# Redesigning an antibody against the ribonuclease P protein

The target is the ribonuclease P protein component from Gemmatimonadota.

Target sequence: MDRPPDDEVSGPTGPTGPNRAGPERERLPRKARIRRGTEIVALHRSGTRRRRGPLDLLTAEGAGEFPRYGVVVPRHRHSIVERNLLRRRLREIGRRDVLPALRACGSRVDILVRARPEAYSASFAELRHALVRFTEELCSGVSHSV

Starting antibody Fv, with heavy chain (HC) and light chain (LC) each numbered sequentially: VH: QVQLTESGPGLVAPSQSLSITCTVSGFSELFLFSHWVRQPPGKGLEWLVVIWAAGTVRYNSALKSRLSISKDNSKSQVFLKMNSLQTDDTAMYYCARQDDDMYWGQGTTLTVSS VL: DIELTQSPATLSVTPGDSVSLSCRASQSVNSNLHWYQQKSHESPRLLIKYASTRASGIPSRFSGSGSGTDFTLSINSVETEDFGMYFCQQNLRGKLTFGGGTKLEIK

The two are predicted to dock like this:
Amino acid sequence: MDRPPDDEVSGPTGPTGPNRAGPERERLPRKARIRRGTEIVALHRSGTRRRRGPLDLLTAEGAGEFPRYGVVVPRHRHSIVERNLLRRRLREIGRRDVLPALRACGSRVDILVRARPEAYSASFAELRHALVRFTEELCSGVSHSV
Amino acid sequence: QVQLTESGPGLVAPSQSLSITCTVSGFSELFLFSHWVRQPPGKGLEWLVVIWAAGTVRYNSALKSRLSISKDNSKSQVFLKMNSLQTDDTAMYYCARQDDDMYWGQGTTLTVSS
Amino acid sequence: DIELTQSPATLSVTPGDSVSLSCRASQSVNSNLHWYQQKSHESPRLLIKYASTRASGIPSRFSGSGSGTDFTLSINSVETEDFGMYFCQQNLRGKLTFGGGTKLEIK
């Protein structure tokens, strides 16, 4: 079995969004993160692959009751500082926008976000837009061809 | 504190169209979904439509041909239009906004009568 | 479409009694099932989300259980402010369905 990529798989952590009632209730449990290399390999092997702008998106139906989210940011010849910034942005979008929407519509999907080289030059707004639109496709079953 | 307020015409004649507006005061950027739900007098709740943050829409299949929904994020407003009203469309119309919880407006009454 | 069937239609109790309300889905909704209270002339109020999690500000006497197709709302020691209508709701894939309701009334 090949080792999973060396890049850190991350789930949503960090501060909650704008002032909502019950900030601890807005946090997602650690179980919402795709953490193990075997899970990443399984998604690469058998997941559904889609490209949305600067991101490759891998999805599969999860076994649990809640959606899970993971991020893979290859270096693509960028500095560690640049990679960590991009990873932080993608984690934040997952925590604030992707996982809450998937949970609210009853989705149990696992989603792995893999940054393409172009993601390093994408704005936060571009990254967020790609993920929010894809999330609505997963939730509704309505595809928005790009 | 977040408050949702529906506003609409109150009384309309059969065959006319309903236009109602849901306005959010307080803080509106948190909501992932916006729903319209109605409740005829003495009856249960009937879901009409949802609009997502990026504009994806799903309708109640039985009512789809008569409904449209739109929003204006700069004004924190969601709009419902319903065509070809009949007397059995008489109901309380609620907007509801959803994140991890569901927040309801007070509702606005629509009476369809000649 | 997913149908939700609630029973009983009416439940007459004395304050202090403990009660259980049932909701059955026509197909599995996993744990994507929510409970609401609605008093006369008021908007619905979320009580329980995702089958078993109390919504913010809901008293601990309310609890939910179940998964798949069979769900229960329990009220331990009913208080006078608890009388009213109770609805279950599912929102799988963004489409909402509500049950027909159970009326909780004073005996």

All structures and outcomes here come from computational predictions of the binding interface, not from measurements.

## Trial 1: HC aspartate 100 to arginine, LC arginine 93 to phenylalanine

Predicted affinity holds level, so the starting design remains the running best. HC Asp100 forms a salt bridge with target Arg103, which arginine gives up while bringing a like charge near target Arg95. A new contact between HC Leu30 and target Arg128 may compensate. LC Phe93 keeps the backbone hydrogen bond to target Cys105.

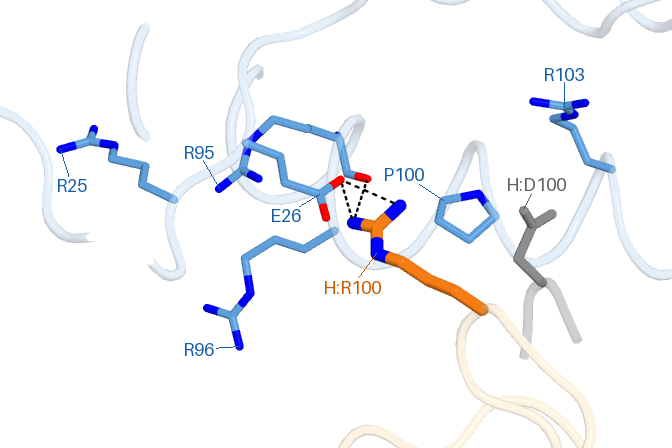
HC aspartate 100 to arginine, with the old side chain gray, the new one orange, and target residues including Arg95 and Arg103 blue. Each close-up shows one of several predicted models, with close polar atoms joined by dashes; a bond that most other predictions lack is treated as absent in the text.

## Trial 2: HC alanine 54 to tyrosine, LC arginine 93 to glycine

Computed binding goes up, and this pair becomes the running best. HC Ala54 offers only a backbone hydrogen bond to target Glu136. Tyrosine keeps it and lays its ring against His129, Val132, Arg133 and Glu136 on a target helix. LC Gly93 still bonds to target Cys105. Covering more helix plausibly helps, but the pose shifts and neither substitution is tested alone.

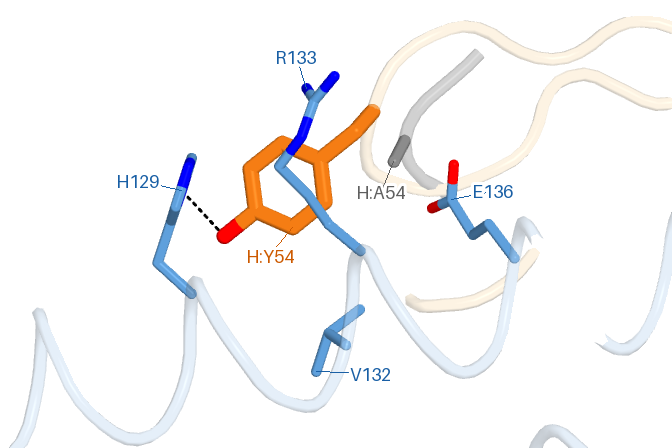
HC alanine 54 to tyrosine, with target His129, Val132, Arg133 and Glu136.

## Trial 3: HC alanine 53 to tryptophan, HC tyrosine 54 to histidine

Predicted affinity falls sharply. HC Trp53 reaches target Ala101, Val132 and Thr135, but both substituted positions lose their backbone hydrogen bonds to target Glu136. HC His54 also lacks tyrosine's contacts with target His129 and Arg133. The bulky tryptophan may push the loop out of position.

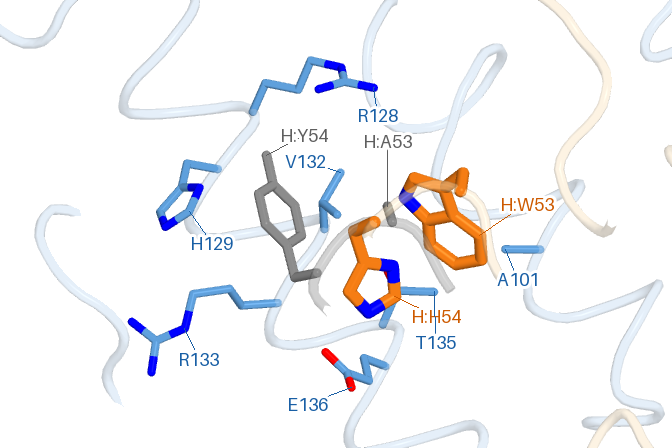
HC alanine 53 to tryptophan and tyrosine 54 to histidine, with target Ala101, Val132, Thr135 and Glu136.

## Trial 4: HC phenylalanine 27 to serine, LC glycine 93 to glutamate

This design underperforms in silico. Neither residue at HC 27 has a lasting target contact, and LC Glu93 preserves the backbone bond to target Cys105. The pose shifts and HC Arg58 loses its hydrogen bond to target Ser140, but other bonds form, leaving no clear explanation.

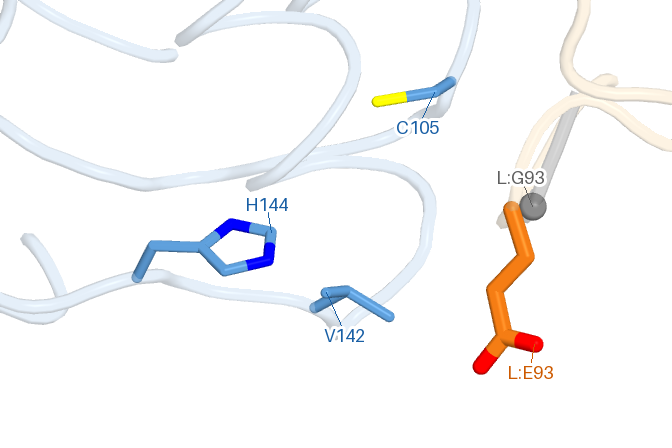
LC glycine 93 to glutamate, with target Cys105, Val142 and His144.

## Trial 5: HC leucine 30 to glycine, HC tryptophan 52 to phenylalanine

Computed binding barely moves, and neither substitution is kept. HC Phe52 rests against target Glu136 and Cys139 as tryptophan does, suggesting that the smaller ring suffices. HC 30 loses its backbone hydrogen bond to target Arg128, while HC Tyr54 gains a bond to that residue.

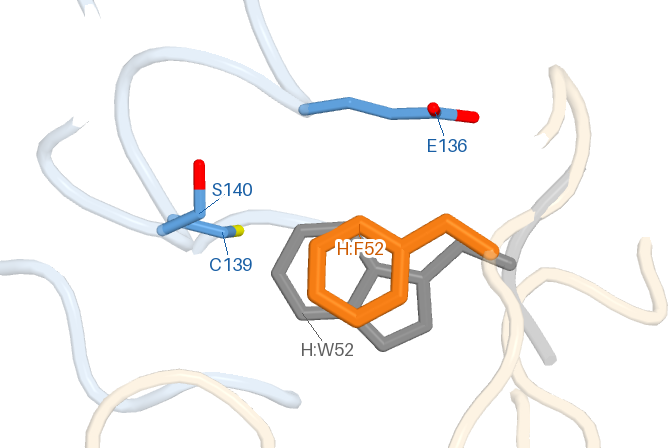
HC tryptophan 52 to phenylalanine, with target Glu136, Cys139 and Ser140.

## Trial 6: HC tyrosine 54 to phenylalanine, LC serine 56 to glutamine

The result is on par with the running best, which stays in place. HC Phe54 reproduces tyrosine's helix packing and backbone bond to target Glu136, so the hydroxyl looks dispensable. LC 56 makes no stable target contact in either form.

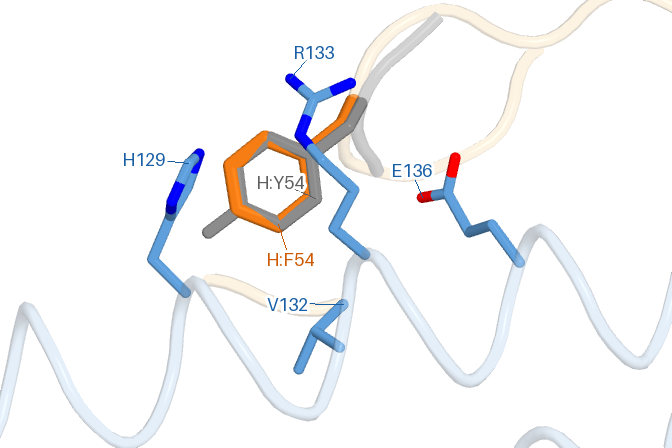
HC tyrosine 54 to phenylalanine, with target His129, Val132, Arg133 and Glu136.

## Trial 7: LC serine 28 to threonine, LC asparagine 30 to arginine

Predicted affinity is essentially unchanged, and the pair is set aside. LC Asn30 touches target Glu65, whereas arginine bonds to the backbone of target Gly106 and lies against Arg108. Repulsion between the arginines may cancel the new bond's benefit. LC 28 loses only a glancing contact with target Val146.

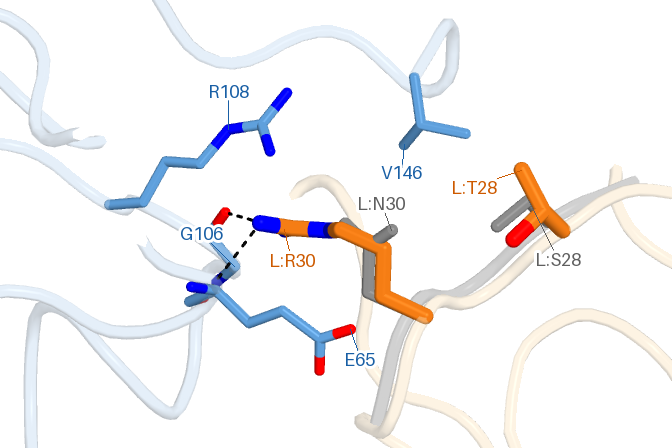
LC serine 28 to threonine and asparagine 30 to arginine, with target Glu65, Gly106, Arg108 and Val146.

## Trial 8: HC phenylalanine 27 to leucine, LC asparagine 91 to leucine

Computed binding goes down. LC Asn91 hydrogen-bonds to the target backbone at Arg103 and Ala104. Leucine still touches Ala104, but its nonpolar side chain cannot make those bonds, a likely cost. HC 27 stays off the target, though replacing it could affect its loop's shape.

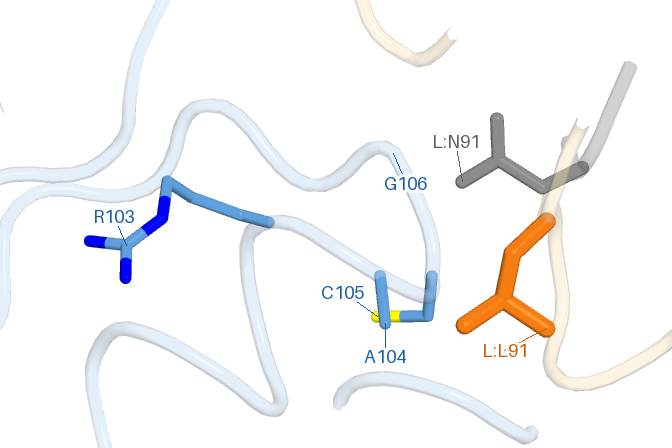
LC asparagine 91 to leucine, with target Arg103 through Gly106.

## Trial 9: HC glutamate 29 to serine, HC tyrosine 54 to glutamate

In silico, the pair underperforms the running best. HC Glu54 gains a salt bridge to target Arg128 and a hydrogen bond to His129, but loses the ring's packing against target His129 and Arg133. Placing a carboxylate beside target Glu136 may also be costly. HC 29 has no persistent contact before or after.

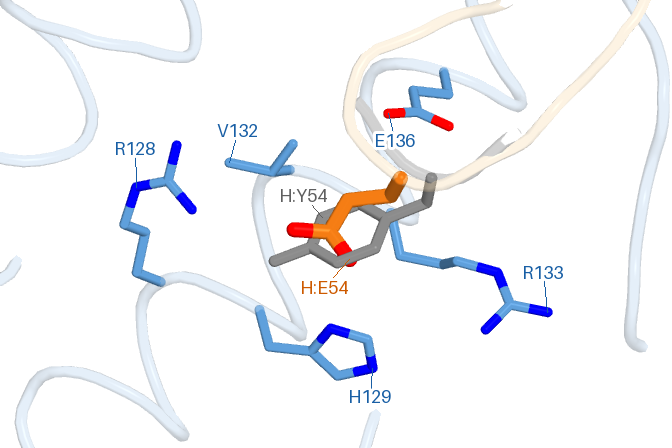
HC tyrosine 54 to glutamate, with target Arg128, His129, Arg133 and Glu136.

## Trial 10: HC tryptophan 52 to phenylalanine, LC asparagine 91 to serine

Predicted affinity rises, and both substitutions join the running best. HC Phe52 maintains the packing against target Glu136 and Cys139. LC Ser91 keeps a hydrogen bond to the target backbone at Ala104, though not at Arg103. The smaller side chains may let the antibody settle differently: as the pose shifts, HC Thr56 gains packing and a backbone bond with target Glu136. Trial 5, level with HC Phe52, hints that serine matters but does not isolate it.

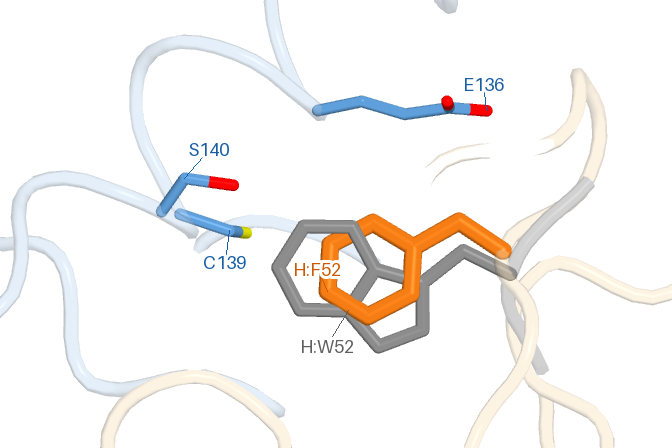
HC tryptophan 52 to phenylalanine, with target Glu136, Cys139 and Ser140.

## Trial 11: LC asparagine 32 to tyrosine, LC leucine 96 to tyrosine

Computed binding goes down steeply. LC Asn32 hydrogen-bonds to the target backbone at Arg103 and Ala104, while tyrosine instead engages target Phe66 and the Glu65 backbone. LC 96, previously out of contact, now bonds to the backbone of target Ala104. The pose shifts, perhaps because the larger rings crowd this region.

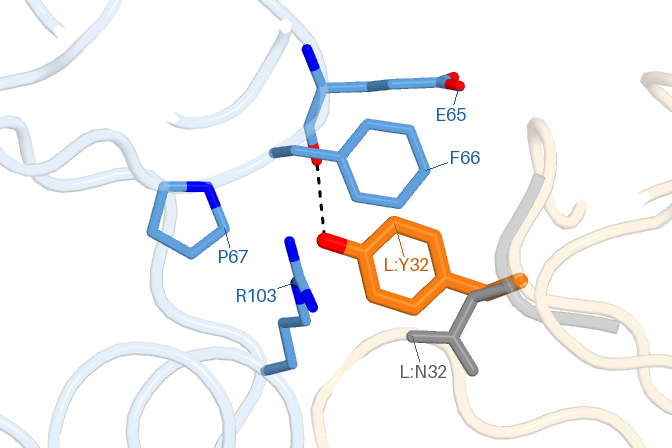
LC asparagine 32 to tyrosine, with the old binder overlaid on the new pose beside target Glu65, Phe66 and Arg103.

## Trial 12: HC phenylalanine 52 to histidine, LC asparagine 32 to leucine

Here predicted affinity falls. HC His52 still touches target Glu136 but loses Cys139. LC Leu32 trades hydrogen bonds to the target backbone at Arg103 and Ala104 for packing against Gly106. Either loss could matter, though trial 11 also suggests those bonds are valuable.

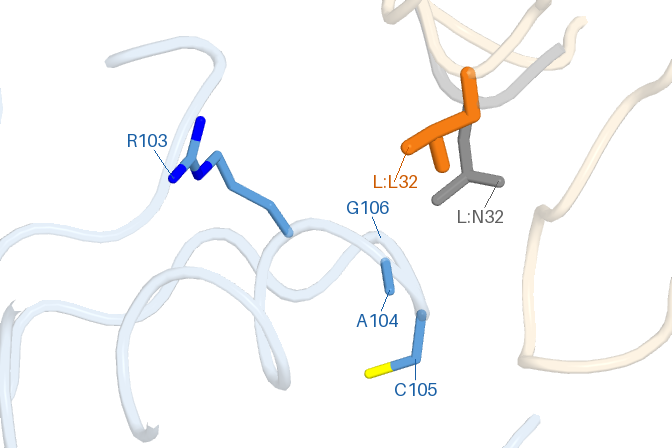
LC asparagine 32 to leucine, with target Arg103 through Gly106.

## Trial 13: HC arginine 58 to lysine, LC tyrosine 50 to histidine

Computed binding stays about the same, so the running best stands. HC Lys58 touches target Ser140 as arginine does. LC His50 keeps contact with target Arg103 and picks up Phe66, but loses the packing and hydrogen bond at Ala104. New packing by HC Gln98 and HC Asp100 may offset that.

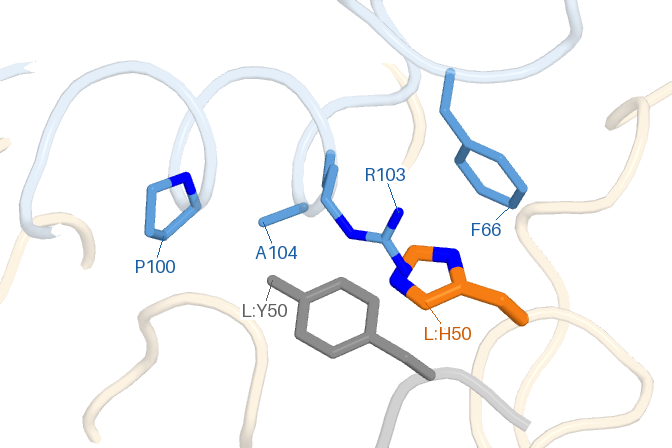
LC tyrosine 50 to histidine, with target Phe66, Arg103 and Ala104.

## Trial 14: HC phenylalanine 33 to tyrosine, HC tyrosine 54 to alanine

The pair roughly ties in silico and is not carried forward. HC Tyr33 retains the packing against target Ala101 and Ala104, adding a hydrogen bond to the Ala101 backbone. HC Ala54 gives up the ring's helix contacts but keeps its backbone bond to target Glu136. The effects may cancel, or the ring may matter less than trial 2 suggests.

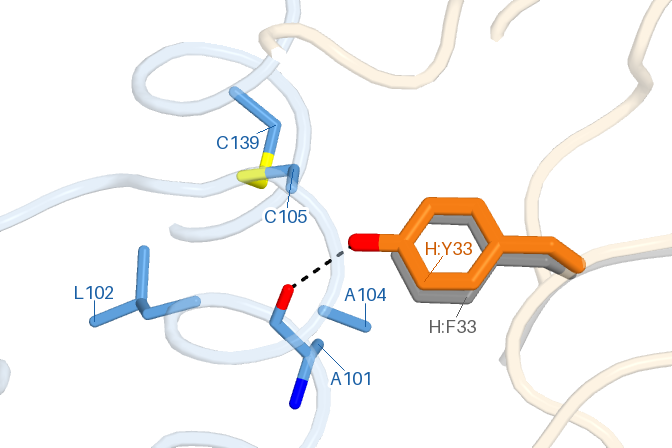
HC phenylalanine 33 to tyrosine, with target Ala101, Ala104 and Cys105.

## The resulting design

The overall best comes from trial 10 and far outperforms the start in silico. It carries HC tryptophan 52 to phenylalanine, HC alanine 54 to tyrosine, LC asparagine 91 to serine and LC arginine 93 to glycine.

Final sequence: VH: QVQLTESGPGLVAPSQSLSITCTVSGFSELFLFSHWVRQPPGKGLEWLVVIFAYGTVRYNSALKSRLSISKDNSKSQVFLKMNSLQTDDTAMYYCARQDDDMYWGQGTTLTVSS VL: DIELTQSPATLSVTPGDSVSLSCRASQSVNSNLHWYQQKSHESPRLLIKYASTRASGIPSRFSGSGSGTDFTLSINSVETEDFGMYFCQQSLGGKLTFGGGTKLEIK

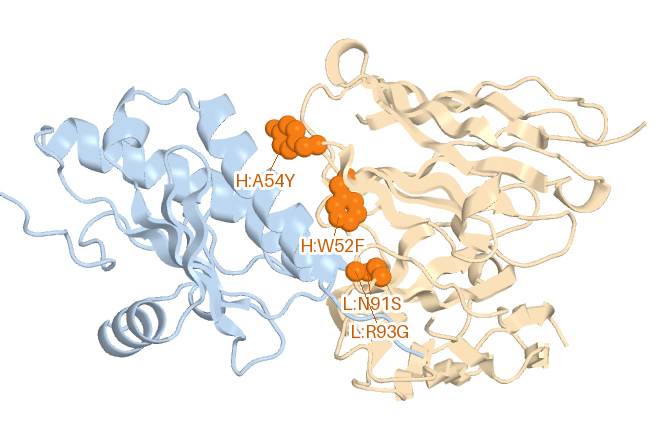
The whole final complex, with the target pale blue, the binder pale orange and the substituted side chains as orange spheres.

## What this target wants from a binder

Along the target helix from Arg128 to Ser140, the predictions favor backbone hydrogen bonds from HC 53, 54 and 56 to target Glu136. The preferred loop has phenylalanine at HC 52, a small alanine at HC 53, and tyrosine or phenylalanine at HC 54, although alanine there is tolerated alongside HC Tyr33.

Around target Pro100 to Gly106, they favor hydrophobic packing from HC Leu32, HC Phe33 and LC Tyr50, with small polar side chains, LC Asn32 and LC Ser91, bonding to the target backbone. LC 93 bonds to target Cys105 through its backbone with every residue tried, and the best design uses glycine.

Designs fare worse in the predictions with bulky rings at HC 53 or LC 32, leucine at LC 32 or LC 91, histidine at HC 52 or HC 54, glutamate at HC 54, or a replacement for HC Phe27. Each comes paired with another substitution, so treat these as cautions, and above all avoid disrupting the hydrogen bonds around target Ala104 and Glu136.